Student: A lone arginine sits on a helix, in a site otherwise made of strands and loops. The target it belongs to is a DUF35 domain-containing protein, and the binder is an antibody Fv.

Target: MTVARFWRKIPQRYNLVGTKCETCGRHFFPPRTFCPDCRRNGKIVDHKFAGFGTIVTYSVIQTEPDQFASPGPYVLAIIKLDEGPQMTSQIICDPKDVKIGMRVRSVFRRIATDGESGIIHYGTKFVPVE

Starting design: VH: QVQLVQSGAEVKKPGASVKVSCKAFGYTFTDAYIHWVRQAPGQGLEWVGWINANSGKTNYAQKFQGRVTMTRDTSISTAYMELSRLRSDDTAVYYCARSLTDPVTLFQLDYWGQGTMVTVSS VL: DIQMTQSPSSVSASVGDRVTIACRASQSIGFLLNWYQQRPGKAPQLLIYAAINLASGVPSRFSGSGSGTDFTLTINSLQPEDFATYYCQQAYTQTWTFGGGTKLEIK

Backbone model:
């Protein structure tokens, strides 16, 4: 199993669940439990992001990763979600088609199998909006 | 809680070898890479290489090719770095650090061991 | 290998100041740049990954920016606990390299 960073086991990464401050309307991803703008007056709730965004920047990774059994180059991007926060994710597309400003939407994709147990782990990736 | 615990300090003579261990806690050891990074006294960080804890595949910085061997024992969740033909300029703190294997998390060292001081002196 | 050049090598600043640390790559690395904080006598800790993302538990006074060859770490409203050395690190190639470090001293 690929055990991602500490928050990988948190539903937020798998389902794009972050937080929103209902007092000021600001959205957070990764989730925050405290609104820095409203402080004591903040009201943090869970928020499922719509999954639409725009590519801010990207890199085409040229490595033939034996460790991933993945053929050929892939695209890693910083995506600005429509709600405001940015995140980093893989863009599933032909690397020749990727460009800054490109609209993308979230999908779930198989990201790992947990060792001999066979548990399949999914994570969020992005595809171009069709 | 993720933790990497390293073996204790070592004092070696030039020409000897040293083997540093890094035991992992709080995650599935075989789902990650272990990187080794050293820091000479008063100096910056220098990447030595990585081992894929699952496959045992390694990748070393060119400077260390032929002198470093990285191994692991998955039964005790432990990675090892052995550096041979030690010179005085190999005196450094040697850190192990973890990266994960998914496309985003493999590019960062999110947890570090406490470091192992290796002193090479006559 | 990709050379990572940090500037300045050291900086002295007061609590409450805004501090900016630069990191330049010898060739484009996209956004595959990390920042680490190392307090005296301690192991480094991940501060920022992929140029802009705060690691877990990192205060919002820290921010990262840049892409390509030029990157910046900014600390707004410097606090006493920010006394440390900061390293950038590229993860674009198979052989990772670190910058030379920037030592931040509190006046």
């Amino acid at each position: 199993m690929t055990v991602a960073r500490f928050w990988r086991k948190i539903p937020q990464r798998y389902n794009l669940v972050g937080t929103k401050c209902e007092t000021c309307g600001r959205h957070f991803f990764p989730p925050r439990t405290f609104c820095p703008d409203c402080r004591r007056n903040g009201k943090i709730v869970d928020h499922k992001f719509a999954g639409f965004g725009t590519i801010v920047t990207y890199s085409v990774i040229q490595t033939e990763p034996d460790q991933f059994a993945s053929p050929g180059p892939y695209v890693l991007a910083i995506i600005k979600l429509d709600e405001g926060p940015q995140m980093t994710s893989q863009i599933i597309c032909d690397p020749k088609d990727v460009k800054i400003g490109m609209r993308v939407r979230s999908v779930f994709r198989r990201i790992a199998t947990d060792g001999e147990s066979g548990i399949i782990h999914y994570g969020t990736k992005f595809v171009p909006v069709e | 809680q993720v933790q990497l615990v390293q073996s204790g300090a070592e004092v070696k003579k030039p020409g000897a070898s040293v083997k540093v261990s890094c035991k992992a806690f709080g995650y599935t050891f075989t789902d990650a890479y272990i990187h080794w990074v050293r820091q000479a006294p008063g100096q910056g960080l220098e990447w030595v290489g990585w081992i894929n804890a699952n496959s045992g595949k390694t990748n070393y910085a060119q400077k260390f090719q032929g002198r470093v061997t990285m191994t692991r024992d998955t039964s005790i969740s432990t990675a090892y770095m052995e550096l041979s033909r030690l010179r005085s300029d190999d005196t450094a703190v040697y850190y192990c650090a973890r990266s994960l294997t998914d496309p985003v998390t493999l590019f960062q060292l999110d947890y570090w061991g406490q470091g192992t001081m290796v002193t090479v002196s006559s | 290998d990709i050379q990572m050049t940090q500037s300045p090598s050291s900086v002295s600043a007061s609590v409450g100041d805004r501090v900016t640390i630069a990191c330049r790559a010898s060739q484009s690395i996209g956004f595959l740049l990390n920042w680490y904080q190392q307090r005296p006598g301690k192991a480094p800790q991940l501060l920022i990954y992929a140029a802009i993302n705060l690691a877990s538990g990192v205060p919002s006074r820290f921010s990262g920016s840049g892409s390509g060859t030029d990157f910046t770490l900014t600390i707004n409203s410097l606090q006493p606990e920010d006394f440390a050395t900061y390293y950038c690190q590229q993860a674009y190639t198979q052989t990772w390299t670190f910058g030379g470090g920037t030592k931040l001293e509190i006046k």

How do the two fit together?

Tutor: The structures and binding outcomes here are all predictions, with no experimental measurements behind them. Numbering runs sequentially along each chain, without an antibody scheme.

That arginine, target Arg13, forms a salt bridge with VH Asp102 in CDR-H3. In the same loop, VH Pro103, Val104, Leu106 and Phe107 rest against target Tyr74, Thr88, Phe68 and Ile61, respectively. VL Phe31 lies across the target's strands, and VL Ile52 and Asn53 meet them nearby. Each mutant is made from the best design so far, the template, and compared with it.

Student: Is VH Thr101 to Leu an upgrade over the template for binding?

Tutor: No, it's predicted to be a sideways move. This CDR-H3 threonine only grazes target Phe68, while leucine settles against Gln67 as the pose shifts. Exchanging one contact on that target loop for another seems to bring little, so threonine stays.

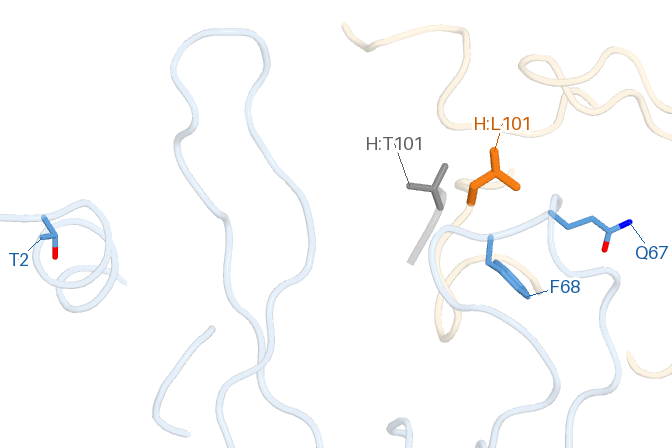
VH Thr101 to Leu, with the old side chain in gray, the new one in orange, and target Thr2, Gln67 and Phe68 in blue. Each close-up shows one of several predicted models, with close polar atoms joined by dashes; the discussion ignores those that don't recur across predictions.

Student: Is the VH Asp110 to Tyr mutant worse at binding than the template?

Tutor: No, they're comparable in the predictions. The pose moves, but neither residue at this CDR-H3 position keeps a steady hold on the target. The aromatic ring apparently has nothing to lean on, and the template is unchanged.

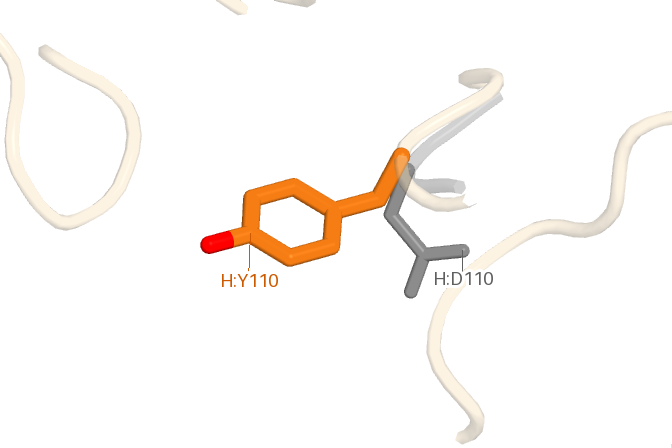
VH Asp110 to Tyr, with the old binder laid onto the new pose and no target residue near enough to draw.

Student: Does VH Asp102 to Pro make this a better or a worse binder?

Tutor: A worse binder, by prediction. Aspartate pairs with target Arg13, whereas the proline mutant cannot be placed on the target with confidence. Losing the charge pair is a likely cause, though proline also restricts the backbone and could distort CDR-H3. This mutant cannot separate those effects. Aspartate stays.

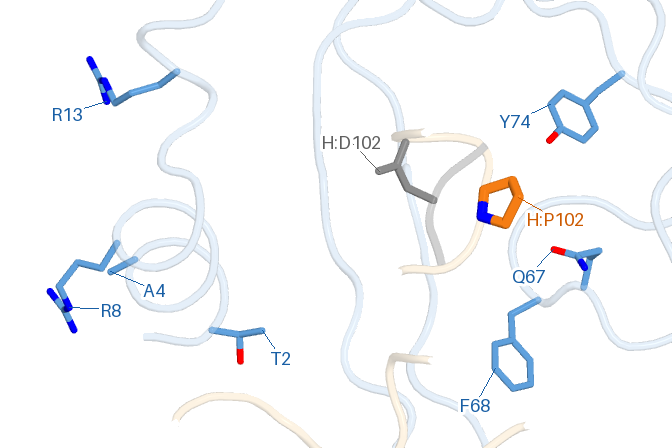
VH Asp102 to Pro, with target residues including Arg8, Arg13, Phe68 and Tyr74.

Student: How would you characterise the impact of VH Asp31 to Met on the bound state?

Tutor: Its computed stability is essentially unaltered. The CDR-H1 aspartate has no lasting target contact, while methionine reaches target Thr113 and Asp114 in a shifted pose. A flexible, greasy chain may gain little against such polar partners, and the mutation is left behind.

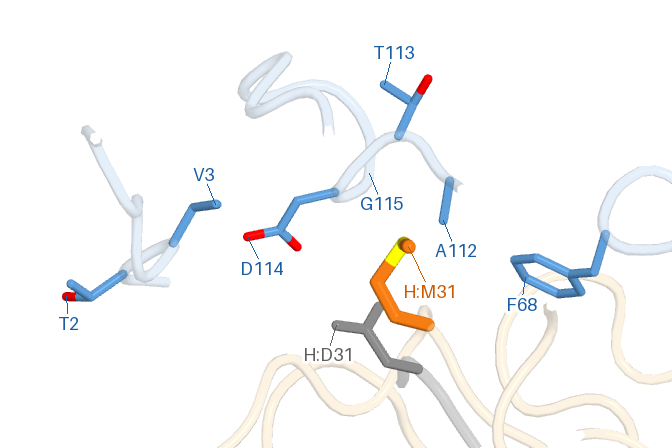
VH Asp31 to Met, with target residues including Ala112, Thr113, Asp114 and Gly115.

Student: Is VL Gln94 to Ile an upgrade?

Tutor: No, the prediction is a sideways move. Both side chains only brush target Thr63 from CDR-L3. The pose shifts and VH Phe107 loses its packing against target Ile61, with no evident net cost. Glutamine remains.

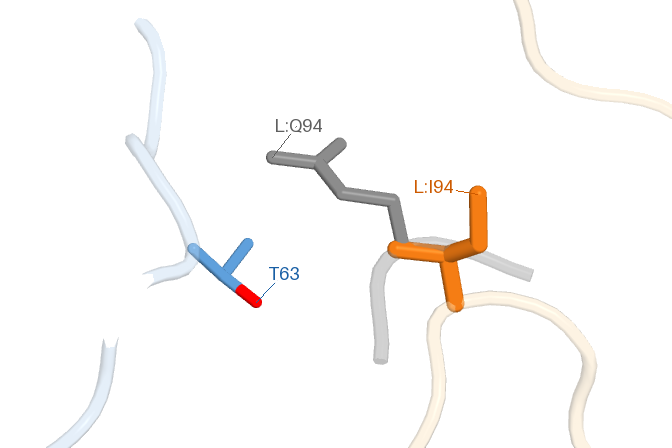
VL Gln94 to Ile, beside target Thr63.

Student: Does the VH Tyr33 to Asn mutant bind worse than the template?

Tutor: No, they're expected to be comparable. The CDR-H1 tyrosine leans on target Gln67, which the smaller asparagine hardly reaches. Again the pose moves and VH Phe107 comes away from target Ile61. Neither contact appears decisive in this setting, but the template keeps tyrosine.

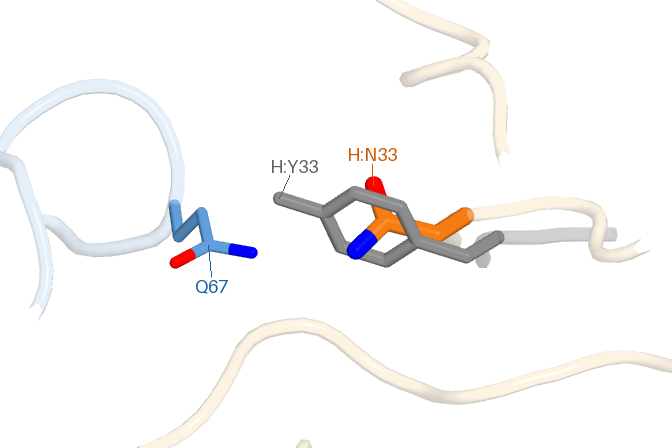
VH Tyr33 to Asn, beside target Gln67.

Student: Could you assess whether VH Leu100 to Pro gives a better or a worse binder?

Tutor: Neither; predicted binding stays comparable. Neither residue engages the target steadily, although VH Pro103 gains contact with target Phe68. CDR-H3 thus tolerates proline here, unlike at position 102, perhaps because no salt bridge is sacrificed. Leucine is retained.

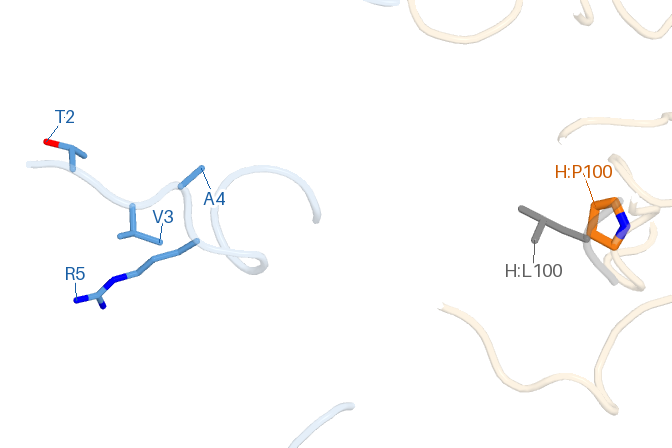
VH Leu100 to Pro, with target Thr2, Val3, Ala4 and Arg5.

Student: What does VH Tyr27 to Phe do to the bound state?

Tutor: It leaves the modelled stability much as it is. The mutation removes a hydroxyl from a CDR-H1 ring that has no consistent target contact in either form. The starting design is still the template.

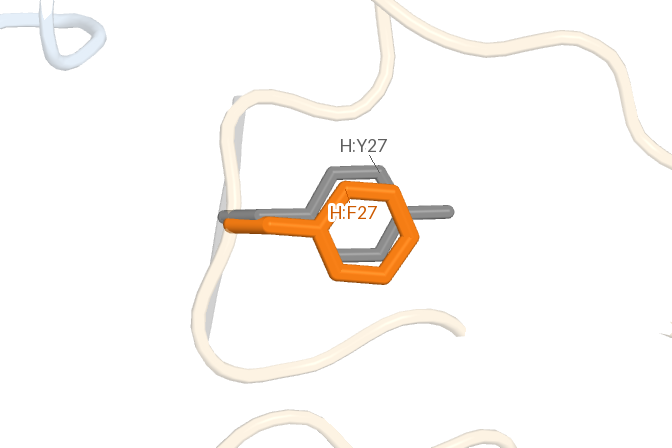
VH Tyr27 to Phe, with the old binder overlaid on the new pose and no target residue within drawing range.

Student: Is VL Asn53 to Phe an upgrade over the template?

Tutor: Yes, it's a predicted upgrade. Asparagine in CDR-L2 makes a hydrogen bond to target Thr88. Phenylalanine gives that up and spreads over target Ile78, Gln86, Met87 and Thr88. As the pose adjusts, VL Phe31 loses target Thr88 and VL Ile52 loses target Gln86, both of which the new ring covers.

Burying this partly hydrophobic strand surface probably outweighs the hydrogen bond, which has to compete with water. VL Phe53 joins the template.

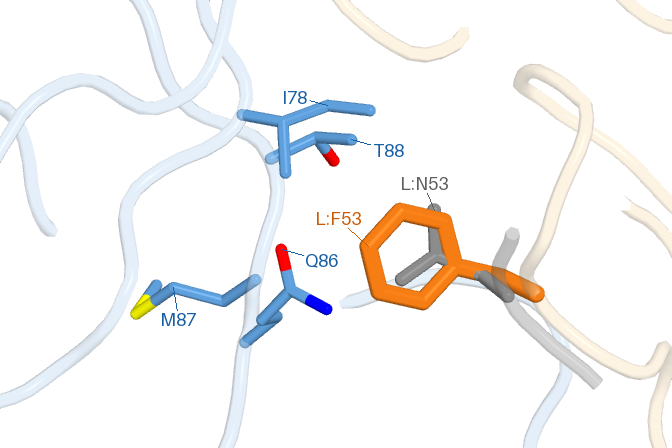
VL Asn53 to Phe, with target Ile78, Gln86, Met87 and Thr88.

Student: Is the VL Gly30 to Arg mutant worse at binding than this new template?

Tutor: No, their computed binding is comparable. Glycine in CDR-L1 just skims target Ser59. Arginine lies against that serine and hydrogen-bonds to the backbone of target Tyr58, while the pose shifts and VH Pro103 meets target Gln90. The cost of ordering a long, charged side chain may cancel those gains. Arginine is not carried forward.

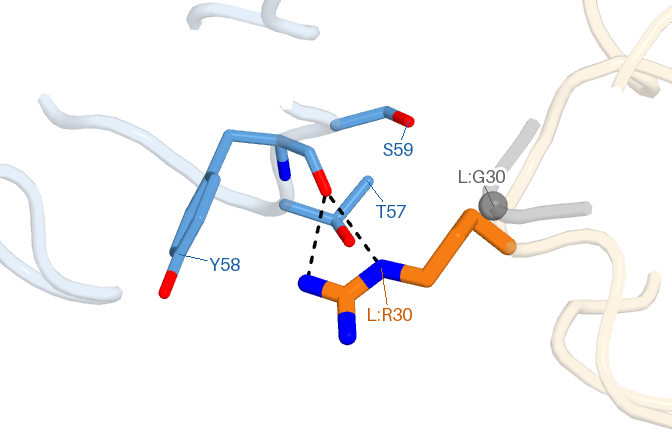
VL Gly30 to Arg, with target Thr57, Tyr58 and Ser59.

Student: Would VH Tyr33 to Thr turn it into a better or a worse binder?

Tutor: Neither; it's predicted to stay comparable. In this template the tyrosine rests on target Pro65, whereas threonine finds no steady partner. The pose shifts, VH Asn52 loses a hydrogen bond to target Asp66, and VH Pro103 and Leu106 pick up target Phe68. The losses and gains may balance. Tyrosine stays, though its ring again looks dispensable.

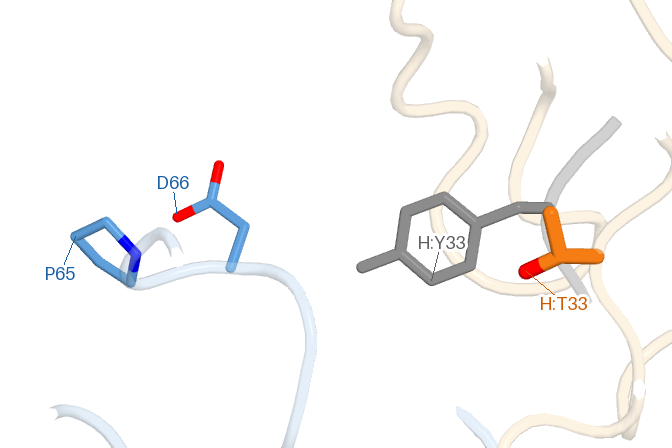
VH Tyr33 to Thr, with target Pro65 and Asp66.

Student: How does VL Gly30 to Thr affect the bound state?

Tutor: The bound state is predicted to be stabilised. Where glycine scarcely reaches target Ser59, threonine both nestles against it and hydrogen-bonds to it. Arginine also makes a hydrogen bond from here without benefit, so the likely advantage is a short side chain that suits the serine and has little freedom to lose. The template now carries VL Thr30 along with Phe53.

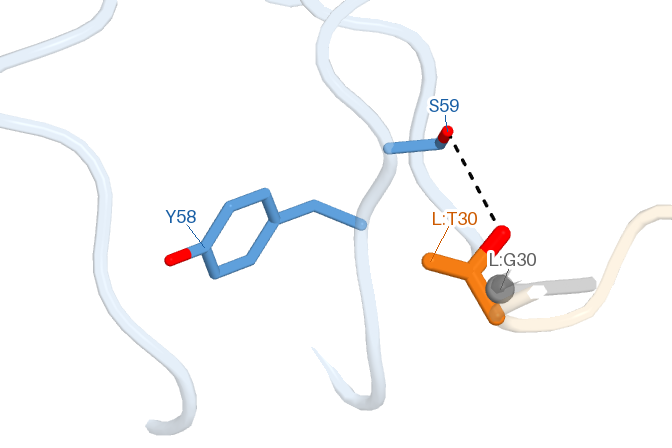
VL Gly30 to Thr, with target Tyr58 and Ser59.

Student: Is VH Leu106 to Arg an upgrade for binding?

Tutor: Yes, an upgrade in the predictions. This CDR-H3 leucine sits against target Pro65 in the template, while arginine only grazes target Phe68 and Tyr74. The pose shifts, and VL Phe31 gains packing against target Ser59. The benefit may be indirect, but the contacts don't clearly explain it. VH Arg106 is carried forward.

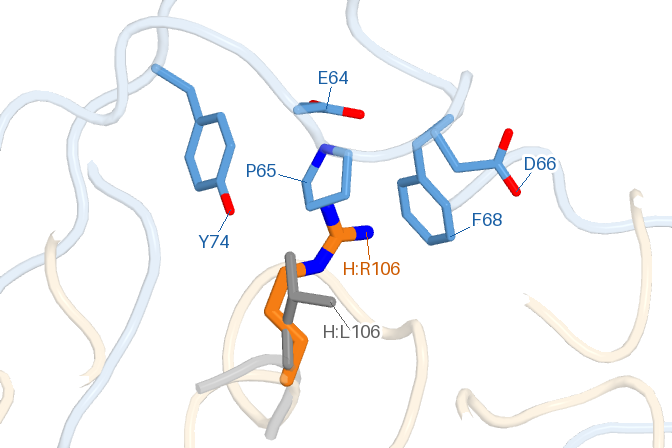
VH Leu106 to Arg, with target Glu64, Pro65, Asp66, Phe68 and Tyr74.

Student: Is the VL Ala50 to Phe mutant worse at binding than the template?

Tutor: No, they're modelled as comparable. Alanine in CDR-L2 lightly touches target Ile78 and Thr88. Phenylalanine presses against target Leu76 and Thr88, and VH Arg106 gains a hydrogen bond to target Thr63. VH Val104 already covers both of the ring's partners, so perhaps little surface is left to bury. Alanine stays.

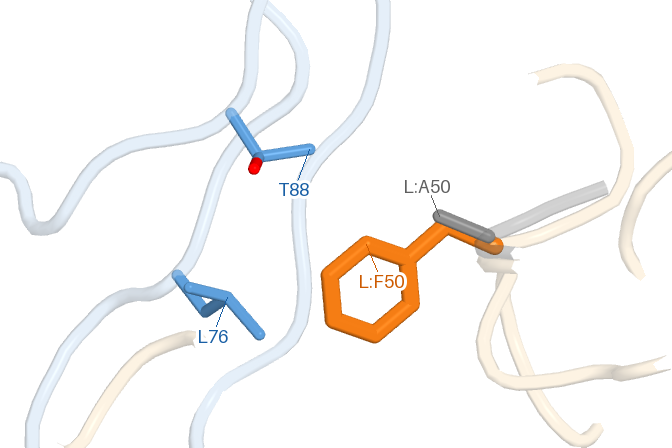
VL Ala50 to Phe, with target Leu76 and Thr88.

Student: Which design comes out best overall?

Tutor: The one combining VL Asn53 to Phe, VL Gly30 to Thr and VH Leu106 to Arg. It is predicted to bind far better than the start, and its interface is modelled with confidence.

Final design: VH: QVQLVQSGAEVKKPGASVKVSCKAFGYTFTDAYIHWVRQAPGQGLEWVGWINANSGKTNYAQKFQGRVTMTRDTSISTAYMELSRLRSDDTAVYYCARSLTDPVTRFQLDYWGQGTMVTVSS VL: DIQMTQSPSSVSASVGDRVTIACRASQSITFLLNWYQQRPGKAPQLLIYAAIFLASGVPSRFSGSGSGTDFTLTINSLQPEDFATYYCQQAYTQTWTFGGGTKLEIK

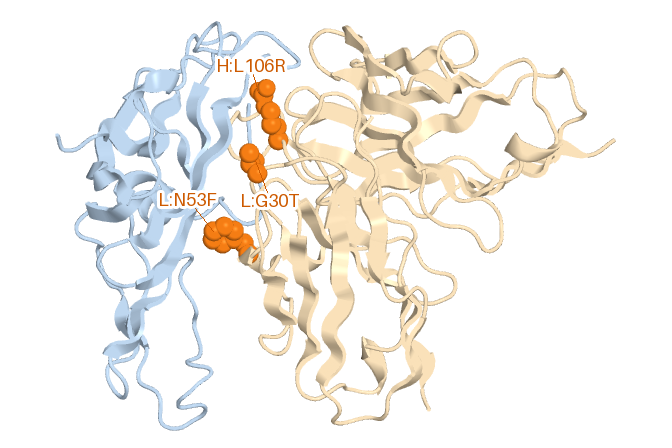
The whole final complex, with the target in pale blue, the binder in pale orange and the side chains that differ from the start as orange spheres.

Student: So what does this target want from a binder?

Tutor: The predictions favor hydrophobic cover for its strands, with a few well-placed polar partners. In VL, that means an aromatic Phe53 over target Ile78 and Gln86 to Thr88, and a compact hydrogen-bonding Thr30 at target Ser59. In VH, they favor acidic Asp102 facing target Arg13, and arginine over leucine at 106, for reasons that remain unclear.

Other residues carry the modelled interface too, though no mutant tests them. VL Phe31 spans target Thr57 to Ser59 and Leu76 to Ile78, with VL Ile52 also on Ile78. VH Pro103 meets target Phe68 and Tyr74, VH Val104 covers target Leu76 and Thr88 to Gln90, and VH Phe107 rests on target Ile61 and Leu76. VH Asn52 hydrogen-bonds to target Asp66.

The predictions argue against replacing VH Asp102 with proline. They also give no reward for extra bulk where it misses the target, meets only its polar fringe or lands on surface that is already covered.